# Shaping a minibinder against a bacterial helix-turn-helix protein

Let us begin with a histidine. It sat on a loop of our target, a bacterial helix-turn-helix domain-containing protein, beside a helical surface where lysine, arginine and asparagine side chains surrounded an isoleucine. Across both loop and helix lay a minibinder of 90 residues. Every structure and every effect on binding here was a computed guess, presumably reasonable but never measured.

Here is the target: MVLYISTPELLKRYGVTKGTLINWRNKKDFPEPVIKAHGRSSSRYGIKAVDAWERDNGLLESLEIQPLISKRS

And here is the starting binder: SSEEEYNKLYNALQEFIKENLKDDFEKVKKIDPNLGKLIIGGIIEEIESDKEALEMVDDLSKLNGYSEEDKKLLKSYAKKLFKKYEKIAQ

Predicted starting complex, target first:
């Protein structure tokens, strides 16, 4: 089963704005959403891609947050 | 499909730019070559109000060091695109 994380969840997780996340997609190779928002539906991102990006960019350490993917389920 | 609906809205905004905002779009490309397209995507995907459109520009400007003159242009551009988006999306 593919797990998703939404834009509002990412904003809360990182403590950033929509503009910052948009900038990360443009300048920092933040993953593209797997389901793009339209209407009332927010964009949803693949958990695996976001987890990889977080690790590659040192966010777990710099923000002191828990990884999205545990090595044990 | 949602991808088809997204592409339809994206293409409609691009057409609106070509017909009404051609000069503004060329100036926006000189600020940052991807910014015109990035703002379209942001509006469709995330932005729910005029206020949020302007806040997105504020954030982008701060993070990328755009001048006050460039920021004013980007706000005008984003606001015009959001107003068009409101009409075609609902």
């Amino acid at each position: 089963m593919v797990l998703y994380i939404s834009t509002p969840e990412l904003l809360k997780r990182y403590g950033v704005t929509k503009g910052t996340l948009i900038n990360w997609r443009n300048k920092k190779d933040f993953p593209e959403p797997v389901i793009k928002a339209h209407g009332r539906s927010s964009s949803r991102y693949g958990i695996k891609a976001v987890d990889a990006w977080e690790r590659d960019n040192g966010l777990l350490e710099s923000l002191e947050i828990q990884p999205l993917i545990s090595k044990r389920s | 499909s949602s991808e088809e609906e997204y592409n339809k809205l994206y293409n409609a905004l691009q057409e609106f730019i070509k017909e009404n905002l051609k000069d503004d779009f060329e100036k926006v490309k000189k600020i940052d070559p991807n910014l015109g397209k990035l703002i379209i995507g942001g509006i469709i995907e995330e932005i729910e109000s005029d206020k949020e459109a302007l806040e997105m520009v504020d954030d982008l400007s701060k993070l990328n060091g755009y001048s006050e003159e460039d920021k004013k242009l980007l706000k005008s551009y984003a606001k015009k695109l959001f107003k068009k988006y409101e009409k075609i999306a609902q």

The binder's first helix met the target's loop at K36 and at that histidine, H38. Its second helix crossed target K18, I22, R25 and N26, and its third ran along target T17 to N23.

## The second helix

The first mutant carried L38M, in the binder's second helix, where leucine had rested against target I22 and N26. With this mutation, contact with the target was predicted to strengthen, and it became the best design so far. Methionine kept N26 and left I22, while binder N34 and N64 picked up target K27. Perhaps the more flexible side chain let its neighbours settle differently.

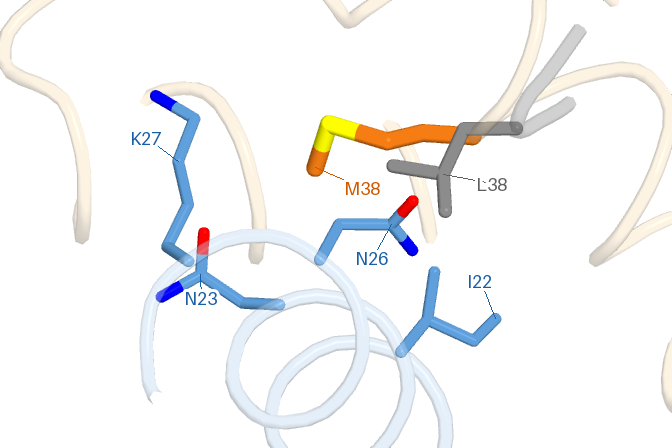
L38M near target I22, N26 and K27, with the old side chain in gray, the new one in orange and target residues in blue. In every panel, a dashed line is a polar contact in that particular model; the text counts only contacts that most of the models share.

Next came E46L, in the same helix. The glutamate had hydrogen-bonded to target T7 and S43, with a backbone hydrogen bond to K18. The predicted verdict was a gain, and the mutation stayed. Leucine preserved the backbone bond and nestled against T7, K18 and I22. This spot probably suited a nonpolar group, since even threonine and lysine offer carbon surfaces to pack against.

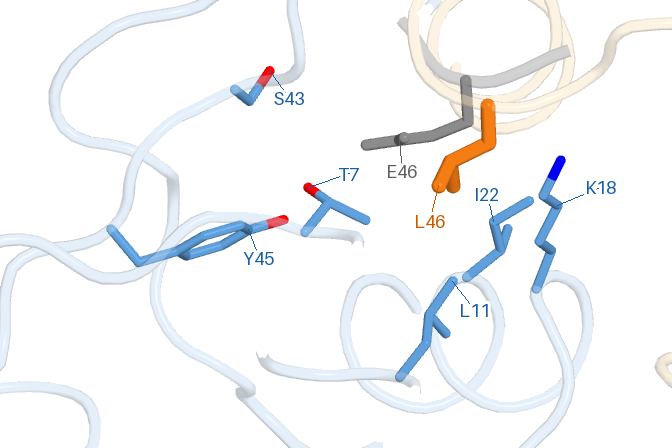
E46L among target T7, K18, I22 and S43.

M38Y replaced the binder's methionine, which by now lay against target R25 and N26. The modelled hold on the target became tighter, and tyrosine was carried forward. It touched both residues and added a hydrogen bond to the backbone of R25. A broad ring with a polar tip plausibly suited this partly polar surface.

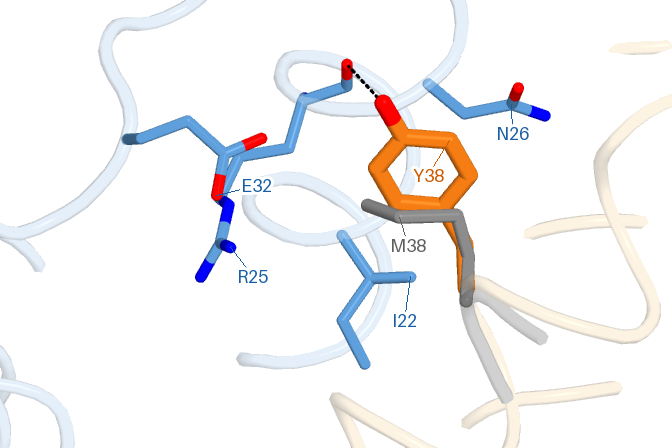
M38Y beside target I22, R25, N26 and E32.

Y38K and G42I came together, replacing that tyrosine and a glycine one turn along that had grazed target I22. This variant was predicted to lose a great deal of affinity and was set aside. It could not be placed reliably on the target. Losing the ring or crowding I22 might each have hurt, but the two effects could not be separated.

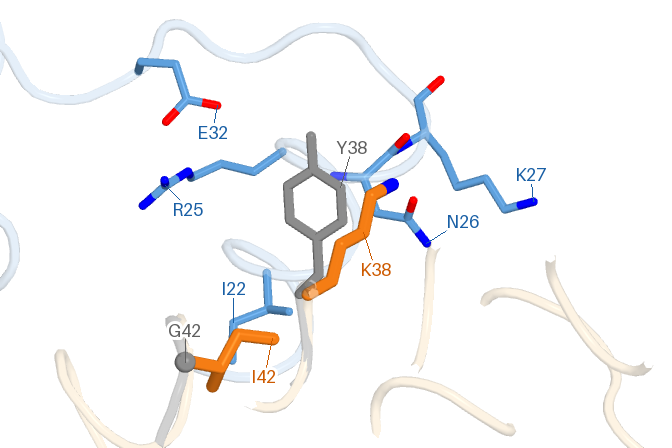
Y38K and G42I laid onto the earlier design's pose, near target I22, R25 and N26.

## The third helix and the histidine loop

In the binder's third helix, L63E replaced a leucine that had covered target T20 and N23. With glutamate there, contact was expected to weaken sharply, so leucine stayed. Notice that glutamate still touched both residues and even hydrogen-bonded to them. Those bonds probably failed to repay the cost of drawing a charge out of water.

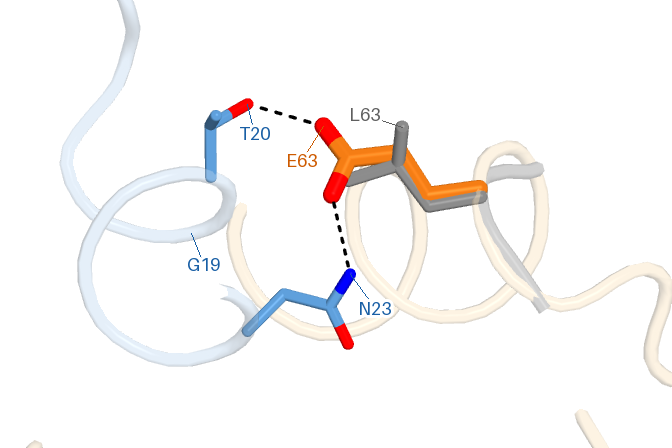
L63E beside target G19, T20 and N23.

I44S changed a second-helix isoleucine that had leaned on target H38. The computed verdict was a large loss. Serine found no lasting partner, and other contacts went too: binder S2 with target K36, L9 with H38, and the packing of L46 against K18. The isoleucine's bulk may have steadied the binder against the whole loop.

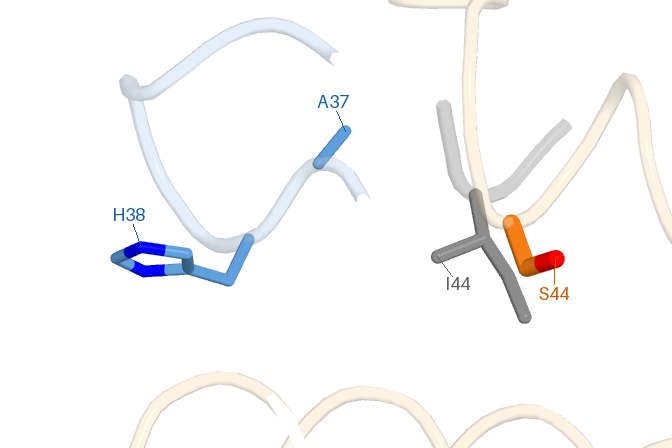
I44S next to target A37 and H38.

The binder's first helix touched the same histidine through L9, and the next mutant was L9Y. Its predicted hold was looser, and leucine was retained. Tyrosine made no consistent contact, and binder I44 lost H38, although binder E45 gained target A37. The ring was perhaps too large for the arrangement around the histidine.

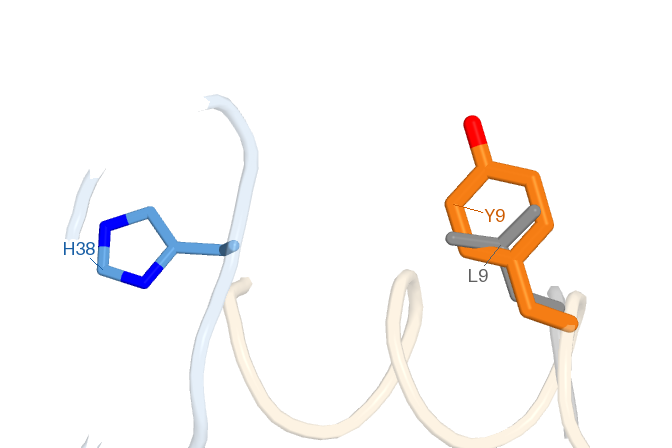
L9Y next to target H38.

## Around the target's lysines

I47W put tryptophan in a binder loop, where isoleucine had only brushed target K18. The variant lost much of its predicted affinity and was dropped. No dependable bound arrangement emerged, so the contacts could not tell us why, though crowding was one possibility.

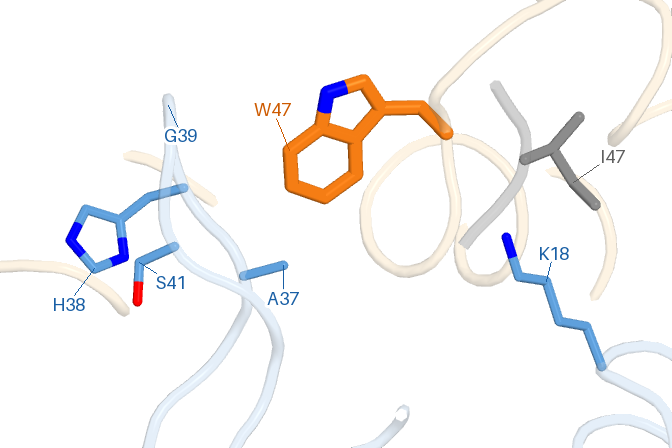
I47W near target K18, H38 and G39.

L46W enlarged the binder leucine that sat among target T7, K18 and I22. With this mutation, contact was predicted to weaken greatly, and leucine stayed. Tryptophan kept those partners, reached L21 and R25, and hydrogen-bonded to T7. But binder S2, L9 and I44 all lost their contacts with the target's loop. The large ring likely won its local contacts by shifting the rest of the binder.

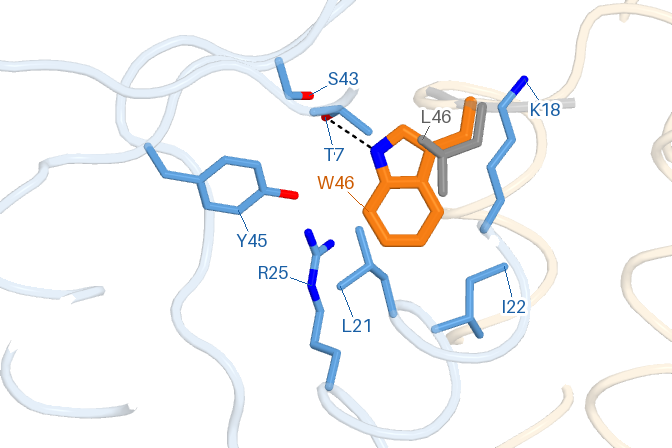
L46W among target T7, K18, L21, I22 and R25.

The next mutant paired L9K with D32A. Binder L9 had rested on target H38, and D32, in a binder loop, had formed a salt bridge with target K27. The predicted verdict was a heavy loss, and neither mutation was kept. The binder's placement became uncertain. A charge beside the histidine, the missing salt bridge, or both could have been responsible.

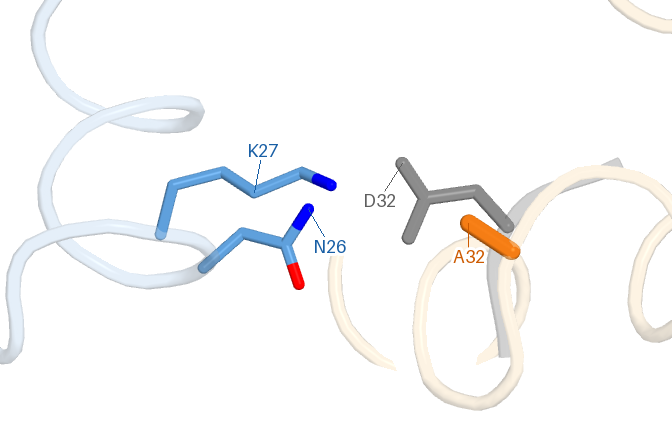
D32A beside target N26 and K27.

E52N removed a third-helix glutamate that had lain against target K18 and paired with its charge. The modelled hold was far looser than that of the best design so far. There was no trustworthy pose to inspect, but neutral asparagine cannot form a salt bridge, which suggested that the charge pair mattered.

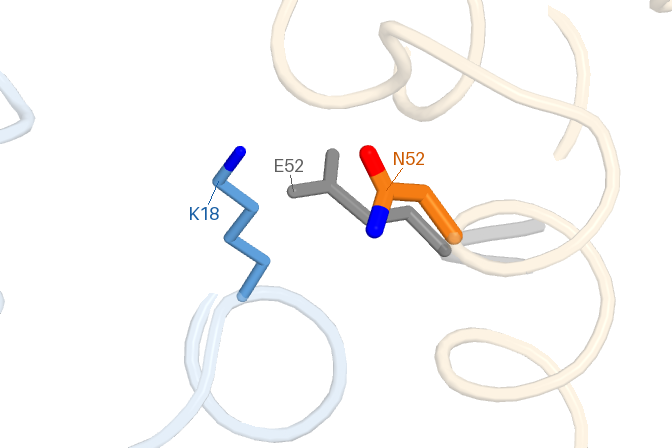
E52N laid onto the earlier design's pose, beside target K18.

Y6W exchanged aromatic rings in the binder's first helix, where tyrosine had lain along target K36. The variant roughly kept its predicted affinity and was not adopted. Tryptophan also lay along K36, while binder D32 gained a hydrogen bond to target N26 and binder E45 lost one to target S43. Either ring apparently served.

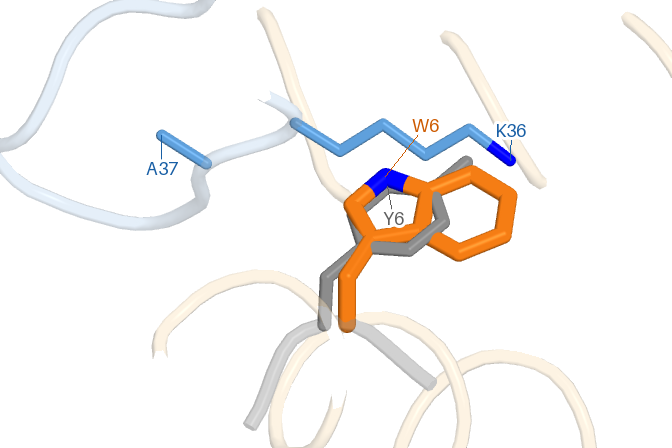
Y6W beside target K36 and A37.

## Across the target's helix and loop

Y38L restored the binder's original leucine, in place of the tyrosine that had touched target R25 and N26 and bonded to the R25 backbone. With this reversal, contact was expected to weaken, so tyrosine remained. Leucine returned to I22 and N26 and left R25 behind. That fitted the earlier trend, in which longer reach, and then a ring with a hydroxyl, seemed to help.

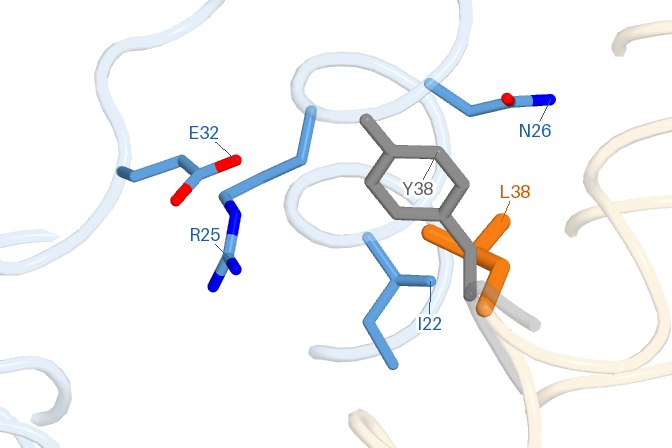
Y38L near target I22, R25, N26 and E32.

E5A trimmed a first-helix glutamate that had rested against target H38. The computed verdict was neutral, and the best design so far stood. Alanine scarcely reached the histidine, and binder D32 gained a hydrogen bond to target N26. The glutamate's contact probably contributed little.

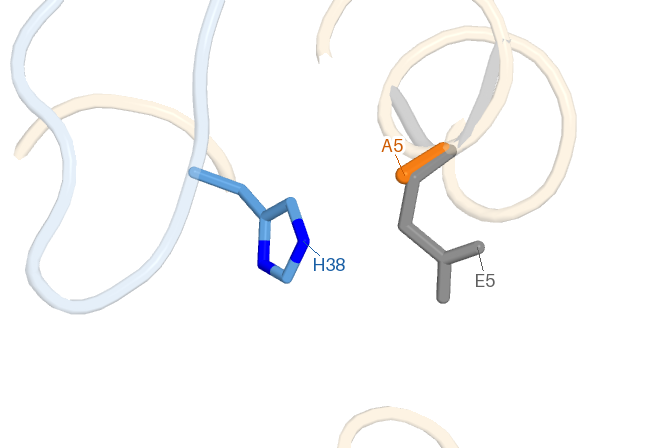
E5A next to target H38.

L9T and Y38Q together replaced the binder's leucine at target H38 and its tyrosine at target R25 and N26. The predicted hold was looser, and the pair was discarded. Threonine hydrogen-bonded to H38, but binder I44 lost that histidine. Glutamine kept only N26, to which binder D32 also bonded. Reduced packing at either site could have explained the result.

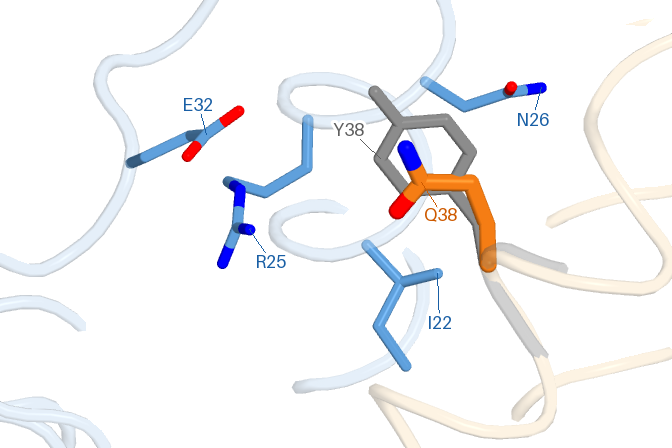
Y38Q near target I22, R25, N26 and E32.

G41K and L60I also arrived as a pair. The second-helix glycine had lacked any regular partner, and the third-helix leucine had pressed on target N23. This variant gained predicted affinity and became the best design so far. Lysine formed a salt bridge with target E32, despite lying near the positive R25, while isoleucine only skimmed target G19, I22 and N23. Binder Y38 now hydrogen-bonded to target E32, and binder D32 to target N26. Meanwhile, binder E48 lost its salt bridge to K18, E52 its packing on K18, and M56 its packing on I22. The new bonds may have outweighed those losses, but neither mutation was tested alone.

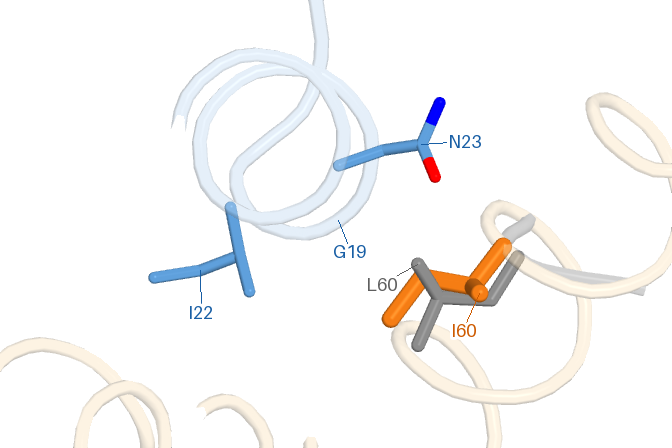
L60I beside target G19, I22 and N23.

## The whole interface

That mutant was the best overall. It carried L38Y, G41K, E46L and L60I, and was predicted to bind far better than the starting design, with a confidently modelled interface.

Here is its sequence: SSEEEYNKLYNALQEFIKENLKDDFEKVKKIDPNLGKYIIKGIIELIESDKEALEMVDDISKLNGYSEEDKKLLKSYAKKLFKKYEKIAQ

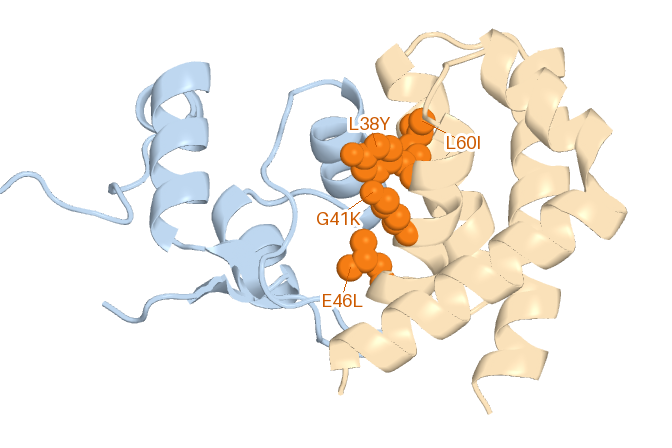
The final complex, with the target in pale blue, the binder in pale orange and the side chains that differ from the start as orange spheres.

So what did this target want? On the binder's second helix, the predictions favored a medium-sized nonpolar residue at 46, against target T7, K18 and I22, and tyrosine at 38, against R25 and N26. They favored aliphatic side chains at binder 9 and 44 around target H38, and leucine at 63 over T20 and N23. Position 6 accepted either ring tried, and position 5 tolerated alanine.

Among the charges, the predictions favored binder E52 opposite target K18. Binder D32 opposite K27 and K41 opposite E32 had support only from paired mutations, and the salt bridge from binder E45 to target R25 was present but never tested.

The predictions argued against tryptophan at binder 46 or 47, tyrosine at 9, serine at 44 and glutamate at 63. Extra contacts at one position were no guarantee of improvement, and the favored designs stayed in touch with both the target's helix and its histidine loop.